Student: The target is the flagellar protein FliJ from Burkholderiales: MADLRGILLAIDLATRQRDEYAKTVARAQRTVLHAQSQMDALTGYAGETDQRWLGAGASQLSVELMRHHYQFMDRLQAAIALQTQAIANAQRQVELVTKTLLQAEHRLAGLKQVLASRQLTALKQQQLREQRLTDEMASIMHARRQAASLIGESP

The starting design is a minibinder: MSIEEKFKELVEIFQSSSDSEDSASDISRAKKIEEELEYEAENDDWSEEEKFKVFIFRFFIPLMATGASPEILRVLLEFLAELVEER

A model of the two together, with the target as the first chain:
């Protein structure tokens, strides 16, 4: 039973470490979602601007307004390119921390396999001890009945 | 405040807010100014250029409120500052 205590402590530590990595993965995933939400806003603004100022009425706009519209769209496309890179960076971070979590999960699974093996061995040894005690008691009672019938010890 | 002064104040609010950690009151003030400009644009004889400026500033409120990166805000704010100073 002392060897089971050691493996149980190791499992507890590995579980806590795995849980910390899981929290890190969750945080990294939220960063991806936040960056994607900001991309949706940028692309939505690009679409609204095109719809408002490039539709069927574009030929009726001044040259100055058309120039400002295309300048804004150029700047918005630059912002979208920056956000595309931010999303890619956040996704790479999720990939890296997920690999660390998987390693922690493999360590924990291995420790649980060791525990299961030691528990099975301990159970088999307990069953062997119980069988030997049962056999010994039956042998003693058999010998006592033989001795009693040979001597005639009743009253 | 004149129309031009309102546009210049919006640029100043966004520029200082992008450098600041405490932006909630600045965003609220910017939203109020933008709403005043949008109301005036719908009810007065504004040029299409002035309507375009109000439309562009409308997009900056939610970008600031959602915490868009300083790099993105800088790219867009430089354009807005140039736009407001033209004519």
């Amino acid at each position: 039973m002392a060897d089971l205590r050691g493996i149980l402590l190791a499992i507890d530590l590995a579980t806590r470490q795995r849980d910390e990595y899981a929290k890190t993965v969750a945080r990294a995933q939220r960063t991806v979602l936040h960056a994607q939400s900001q991309m949706d806003a940028l692309t939505g603004y690009a679409g609204e601007t095109d719809q408002r100022w490039l539709g069927a009425g574009a030929s009726q706009l001044s040259v100055e307004l058309m120039r400002h519209h295309y300048q804004f769209m150029d700047r918005l496309q630059a912002a979208i390119a920056l956000q595309t890179q931010a999303i890619a960076n956040a996704q790479r971070q999720v990939e890296l921390v997920t690999k660390t979590l998987l390693q922690a999960e493999h360590r924990l699974a291995g420790l649980k396999q060791v525990l299961a093996s030691r528990q099975l061995t301990a159970l088999k040894q307990q069953q062997l001890r119980e069988q030997r005690l049962t056999d010994e008691m039956a042998s003693i009672m058999h010998a006592r009945r033989q001795a009693a019938s040979l001597i005639g010890e009743s009253p | 405040m004149s129309i031009e002064e309102k546009f210049k104040e919006l640029v100043e609010i966004f520029q200082s807010s992008s450098d600041s950690e405490d932006s909630a009151s600045d965003i609220s003030r910017a939203k109020k100014i933008e709403e005043e400009l949008e109301y005036e644009a719908e009810n007065d004889d504004w040029s299409e250029e002035e309507k375009f400026k109000v439309f562009i500033f409308r997009f900056f409120i939610p970008l600031m409120a959602t915490g868009a990166s300083p790099e993105i805000l800088r790219v867009l704010l430089e354009f807005l500052a140039e736009l407001v100073e033209e004519r």

Where do they meet?

Tutor: The binder's third and fourth helices lie along a helical surface where the target's Leu42, Tyr45, Trp53 and Phe72 sit among polar residues such as Gln38, His68 and Arg75. All structures and binding changes here are predictions, not measurements.

Student: What happens if the binder takes glutamate 48 to tyrosine, alanine 68 to histidine and leucine 83 to threonine?

Tutor: Predicted binding is far weaker. Originally, Glu48 meets target Trp53, Ala68 grazes target Gln38 and Leu83 touches target His68. The variant has no reliable placement, so the cause is unclear.

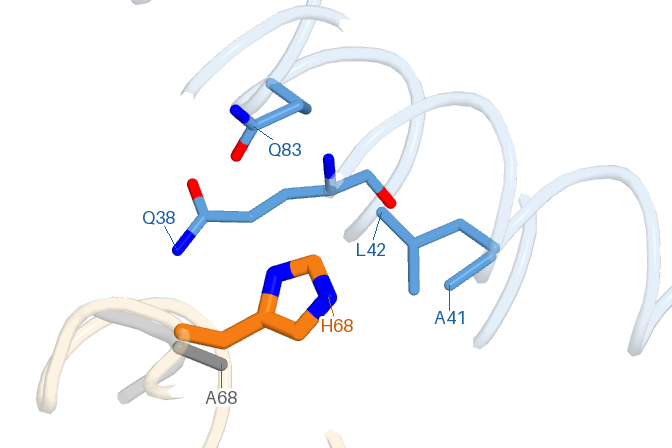
Alanine 68 to histidine near target Gln38 and Leu42, with the old side chain gray, the new orange and target residues blue. Here and below, any dashes link polar atoms that lie close in one sampled model; some don't hold up in repeat predictions, and the text doesn't count them.

Student: And glutamate 71 to glutamine, leucine 76 to methionine and leucine 83 to alanine?

Tutor: That comes out behind in the prediction. The originals touch the target's Leu82, Arg75 to Ala79 stretch and His68, respectively, but the new arrangement is uncertain. Both variants shrink binder Leu83, hinting that its nonpolar bulk matters.

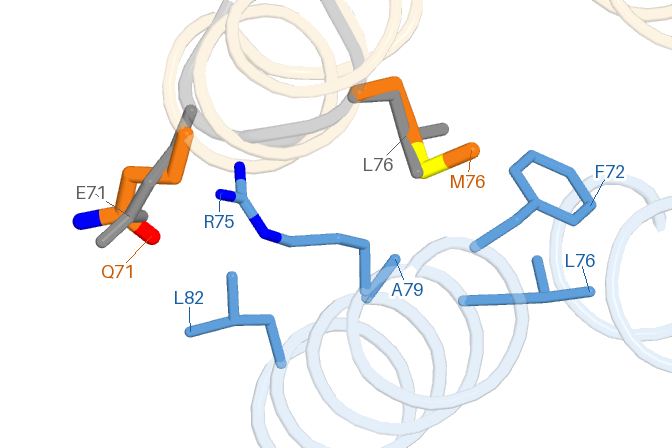
Leucine 76 to methionine and glutamate 71 to glutamine near target Arg75, Ala79 and Leu82.

Student: What about glutamate 49 to leucine, alanine 68 to leucine and glutamate 86 to aspartate?

Tutor: Predicted binding hardly moves. Both glutamates' hydrogen bonds to target His68 give way to simple contact, while Asp86 keeps the salt bridge to target Arg67. Binder Leu68 settles against target Gln38, perhaps compensating.

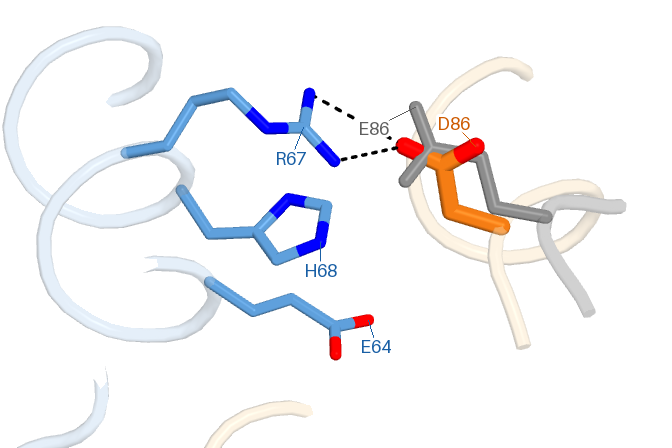
Glutamate 86 to aspartate beside target Glu64, Arg67 and His68.

Student: Phenylalanine 55 to tryptophan, in helix three?

Tutor: Predicted binding is stronger, making this the best design so far. Tryptophan retains the contacts with target Glu48, Thr49, Arg52 and Trp53 and adds a hydrogen bond to Thr49. Its larger ring carries an NH donor, which plausibly suits this partly polar patch.

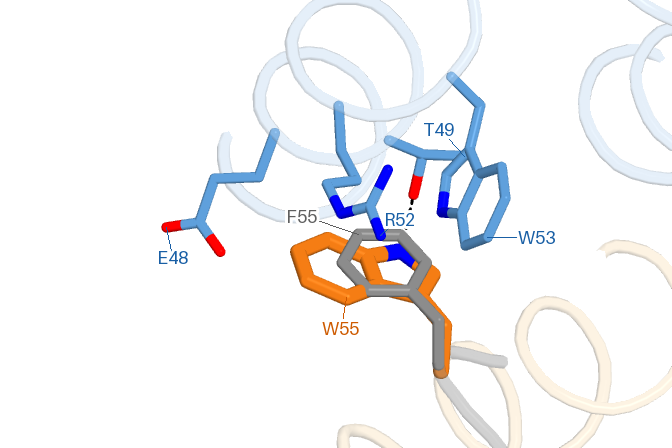
Phenylalanine 55 to tryptophan among target Glu48, Thr49, Arg52 and Trp53.

Student: Threonine 66 to glycine, at that helix's end?

Tutor: The prediction is about level. The side-chain hydrogen bond to target Gln38 goes, but the backbone bonds to both Gln38 and target His34, something that needs no side chain.

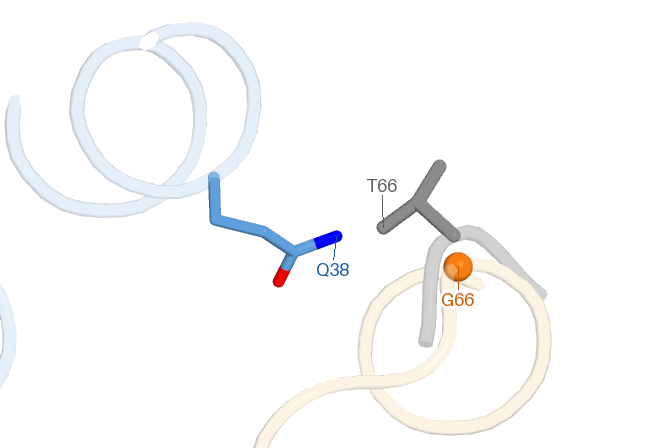
Threonine 66 to glycine beside target Gln38.

Student: Phenylalanine 59 to isoleucine?

Tutor: Predicted binding is similar. Isoleucine keeps target Tyr45 and exchanges target Glu48 for Phe72, so a branched hydrophobic side chain seems to serve as well as a ring.

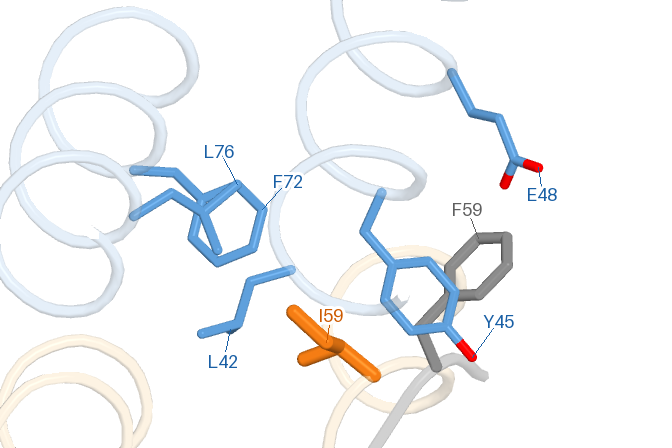
Phenylalanine 59 to isoleucine near target Tyr45, Glu48 and Phe72.

Student: Suppose we combine lysine 51 to threonine, tryptophan 55 to phenylalanine and phenylalanine 60 to isoleucine.

Tutor: The variant falls behind in the prediction. Position 55 loses its hydrogen bond to target Thr49, and both 51 and 55 let go of target Trp53. Position 60 stays off the interface, so those losses are the likelier cause.

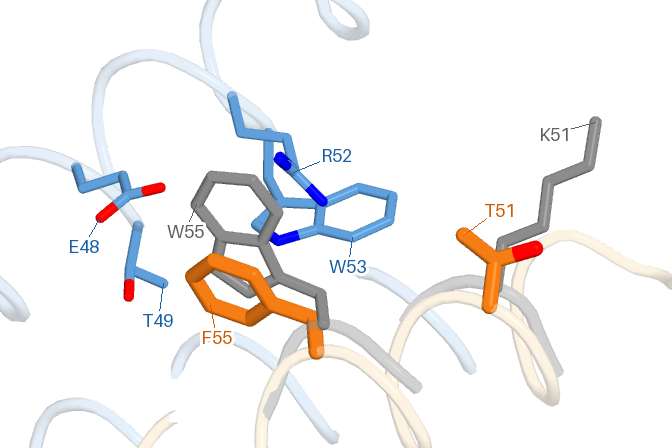
Tryptophan 55 to phenylalanine and lysine 51 to threonine near target Thr49 and Trp53.

Student: Alanine 41 to glutamine, in helix two?

Tutor: Predicted binding is essentially unchanged. Neither side chain makes lasting contact with the target.

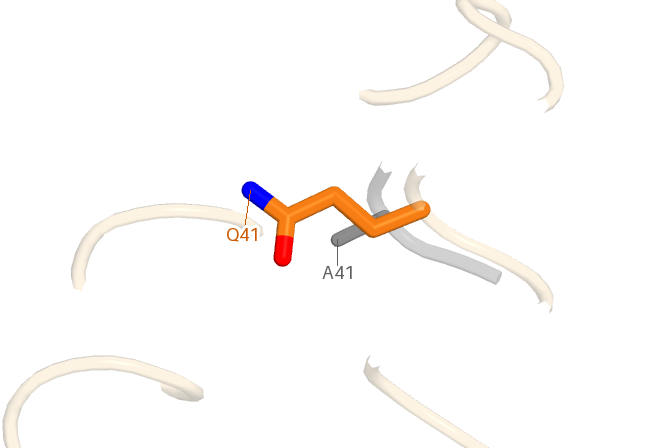
Alanine 41 to glutamine, with no target residue close enough to draw.

Student: How about alanine 68 to arginine, phenylalanine 79 to methionine and glutamate 82 to aspartate?

Tutor: It comes out far behind in the prediction. Binder Arg68 reaches target His34 instead of Gln38, Met79 loses the ring's contact with target Gln71, and the shorter Asp82 loses the salt bridge to target Arg75. Loosening helix four's hold may explain it, though no mutation is isolated.

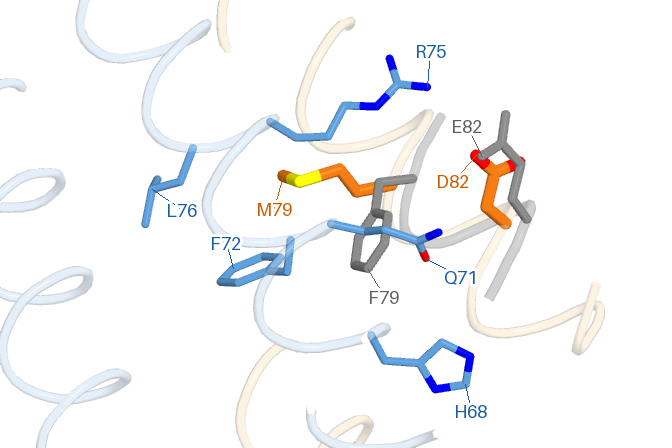
Phenylalanine 79 to methionine and glutamate 82 to aspartate near target Gln71, Phe72 and Arg75.

Student: Isoleucine 56 to methionine, phenylalanine 59 to methionine and valine 75 to arginine?

Tutor: Predicted binding weakens. The methionines keep target Phe72 and Tyr45, respectively, but lose a backbone hydrogen bond to Tyr45 and contact with target Glu48. The new arginine retains valine's backbone bond to target Arg75 but turns toward target Leu82. Neighboring positive charges and more flexible side chains could both cost something.

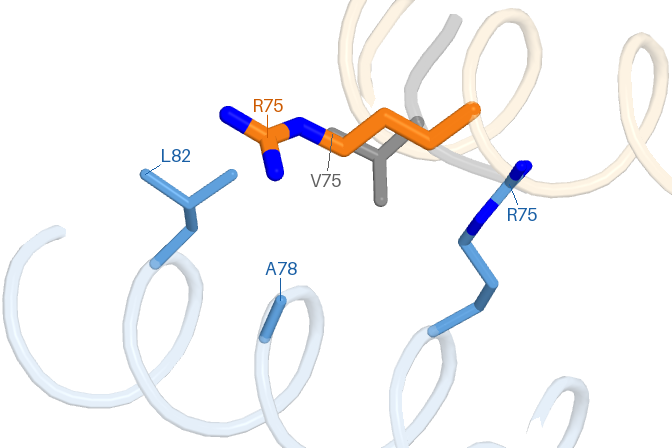
Valine 75 to arginine near target Arg75, Ala78 and Leu82.

Student: Glutamate 48 to aspartate?

Tutor: There is little predicted difference. The shorter acid touches target Leu65 instead of Trp53, apparently an even trade.

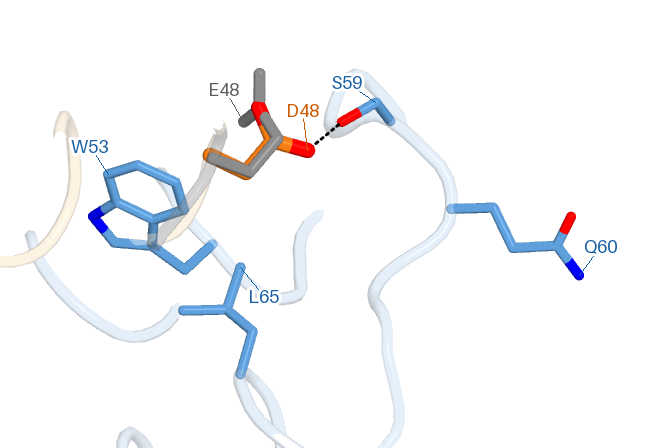
Glutamate 48 to aspartate near target Trp53 and Leu65.

Student: Lysine 51 to leucine, phenylalanine 60 to tyrosine and glutamate 78 to aspartate?

Tutor: These come out ahead in the prediction and join Trp55 in the best design so far. Leucine rests against target Trp53, which lysine only brushed. Position 60 remains off the interface, and 78 still just grazes target Arg75. Covering that aromatic ring with a nonpolar group is a plausible gain, but contacts also shift elsewhere, so the credit is uncertain.

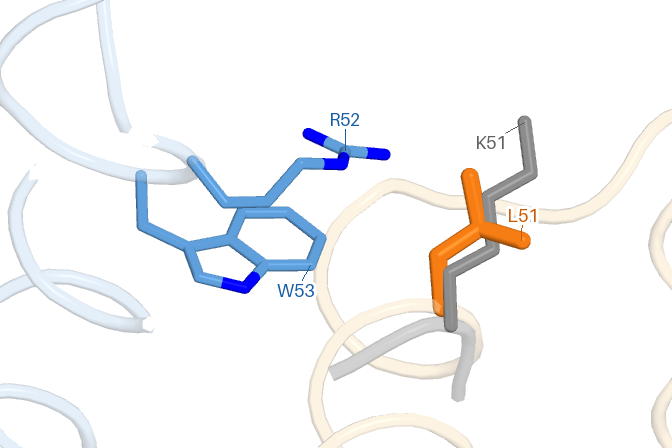
Lysine 51 to leucine beside target Arg52 and Trp53.

Student: Tryptophan 55 to phenylalanine, leucine 63 to isoleucine and phenylalanine 79 to glutamate?

Tutor: Predicted binding drops sharply. Beforehand, Trp55 bonds to target Thr49, Leu63 covers target Leu42 and Tyr45, and Phe79 lies against target Gln71, Phe72 and Arg75. No dependable complex emerges, but putting a charge where that last ring sat could be costly.

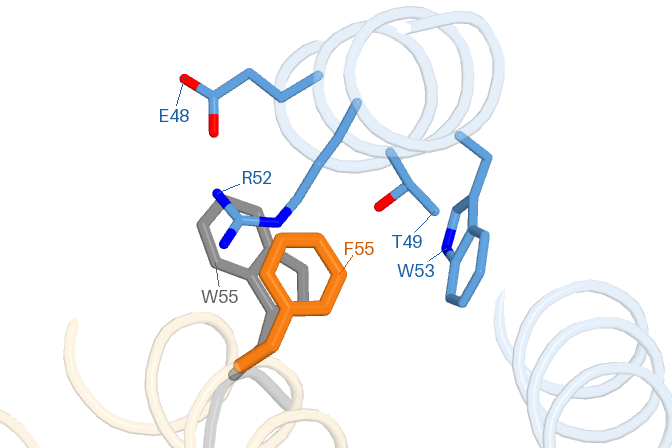
Tryptophan 55 to phenylalanine near target Thr49, Arg52 and Trp53.

Student: Phenylalanine 52 to glutamine, isoleucine 56 to tryptophan and glutamate 86 to tyrosine?

Tutor: The prediction puts it behind. Phe52 spans target Trp53, Leu65, His68, His69 and Phe72, whereas glutamine keeps only Leu65. Binder Trp56 extends from Phe72 over much of that patch, but Trp53 loses cover, and Tyr86 gives up the bonds to target Arg67 and His68. The new ring apparently cannot make up for all this.

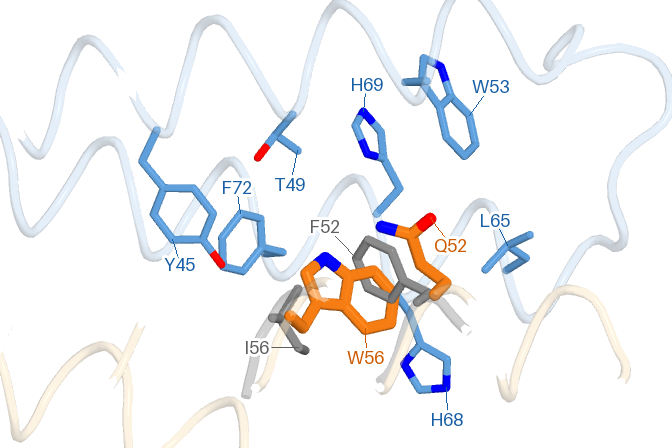
Phenylalanine 52 to glutamine and isoleucine 56 to tryptophan near target Trp53, Leu65 and Phe72.

Student: Tryptophan 55 to phenylalanine, isoleucine 56 to valine and proline 62 to arginine?

Tutor: It roughly ties in the prediction. Phe55 lacks the bond to target Thr49 but touches target Tyr45 and Trp53, Val56 keeps target Phe72, and Arg62 leans on Tyr45, which proline only skimmed. Other contacts may therefore offset losing tryptophan.

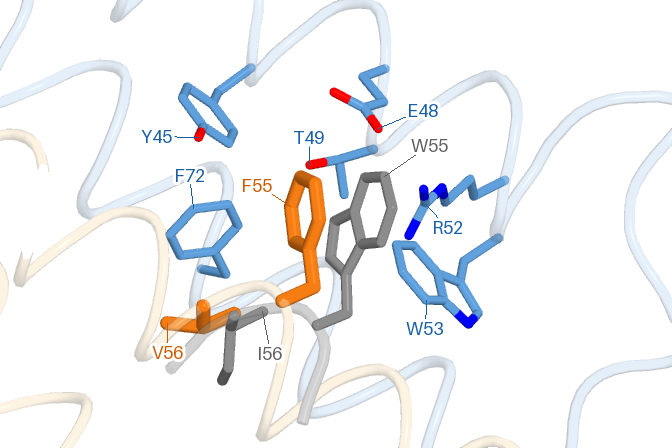
Tryptophan 55 to phenylalanine and isoleucine 56 to valine near target Tyr45, Trp53 and Phe72.

Student: Isoleucine 3 to alanine, proline 62 to arginine and glutamate 71 to glutamine?

Tutor: Predicted binding strengthens, and all three enter the best design so far. Their own contacts don't explain it: Ala3 is off the interface, Arg62 loses proline's faint touch on target Tyr45, and position 71 still only brushes target Leu82. Binder Trp55 does gain hydrogen bonds and contact with Tyr45, perhaps because removing proline lets helix three adjust.

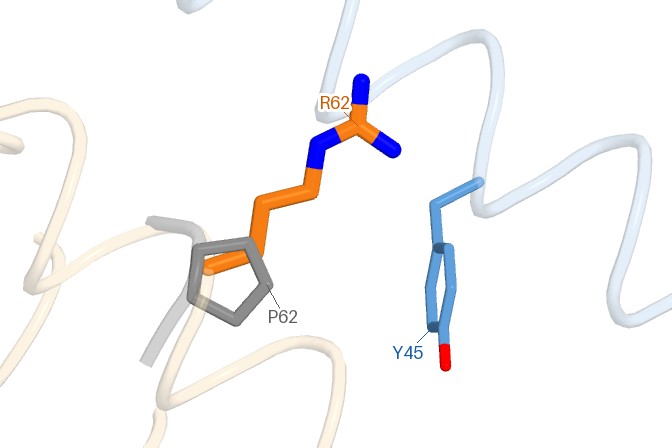
Proline 62 to arginine near target Tyr45.

Student: Aspartate 45 to proline, in a loop?

Tutor: Predicted binding holds steady. Neither residue engages the target, and the loop seems to tolerate proline's rigidity.

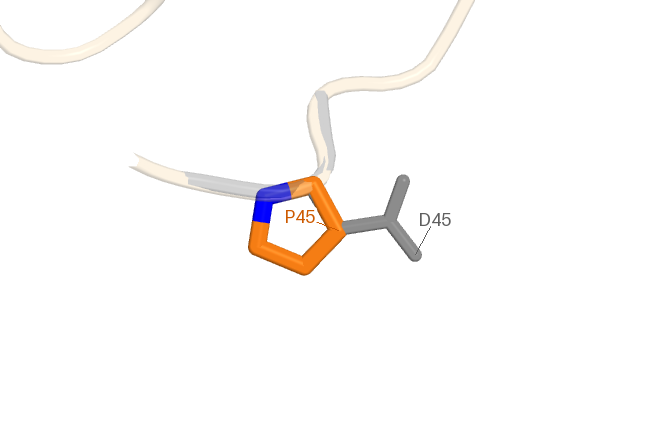
Aspartate 45 to proline, with no target residue within drawing range.

Student: Tryptophan 46 to asparagine, glutamate 49 to isoleucine and leucine 80 to alanine?

Tutor: Predicted binding is weaker. Ile49 touches target Glu64 and Leu65, removing a like-charge pairing with Glu64 but also the hydrogen bond to target His68. An earlier variant tolerates losing that bond, however. Positions 46 and 80 have no lasting target contact either way, so shrinking them may disturb the binder's own fold.

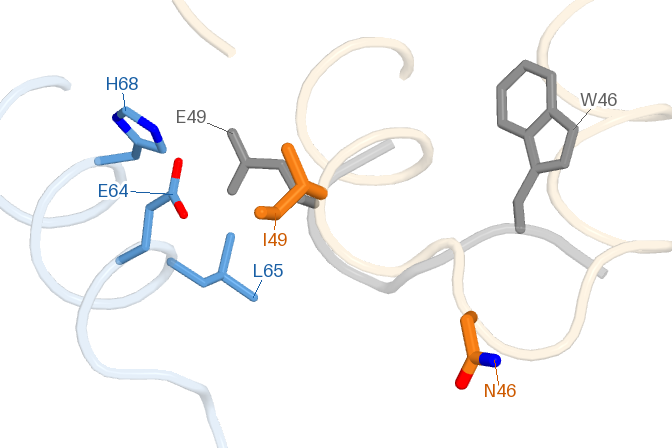
Glutamate 49 to isoleucine and tryptophan 46 to asparagine near target Glu64, Leu65 and His68.

Student: Which design is best overall?

Tutor: The one carrying Ala3, Leu51, Trp55, Tyr60, Arg62, Gln71 and Asp78. Its predicted binding is far stronger than the starting design's, with a confidently modelled interface.

Its sequence is: MSAEEKFKELVEIFQSSSDSEDSASDISRAKKIEEELEYEAENDDWSEEELFKVWIFRFYIRLMATGASPQILRVLLDFLAELVEER

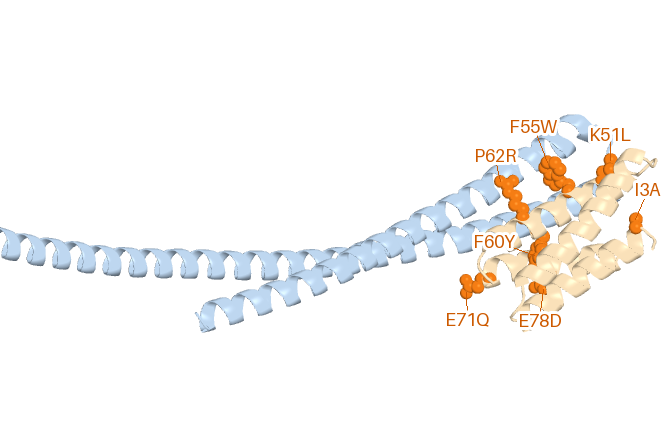
The final complex, with the target pale blue, the binder pale orange and side chains that differ from the start as orange spheres.

Student: So what does this target want from a binder?

Tutor: The predictions favor a hydrophobic face with polar partners at its edges. On helix three, that means tryptophan at 55 between target Tyr45, Thr49 and Trp53, the only gain from a lone mutation. Alongside it go an aromatic ring at 52, nonpolar side chains at 56, 59 and 63 against target Phe72, Tyr45 and Leu42, and possibly leucine at 51. Position 66 can bond to target Gln38 through its backbone alone.

Along helix four and beyond, they favor keeping Ile72, Phe79 and Leu83 hydrophobic, with Glu82 reaching target Arg75 and an acid at 86 for target Arg67. They lean against polar replacements at binder positions 52 and 79, shortening 82 or 83, arginine at 75 and stripping bulk from the binder's own fold, though each warning comes from mutations made in combination.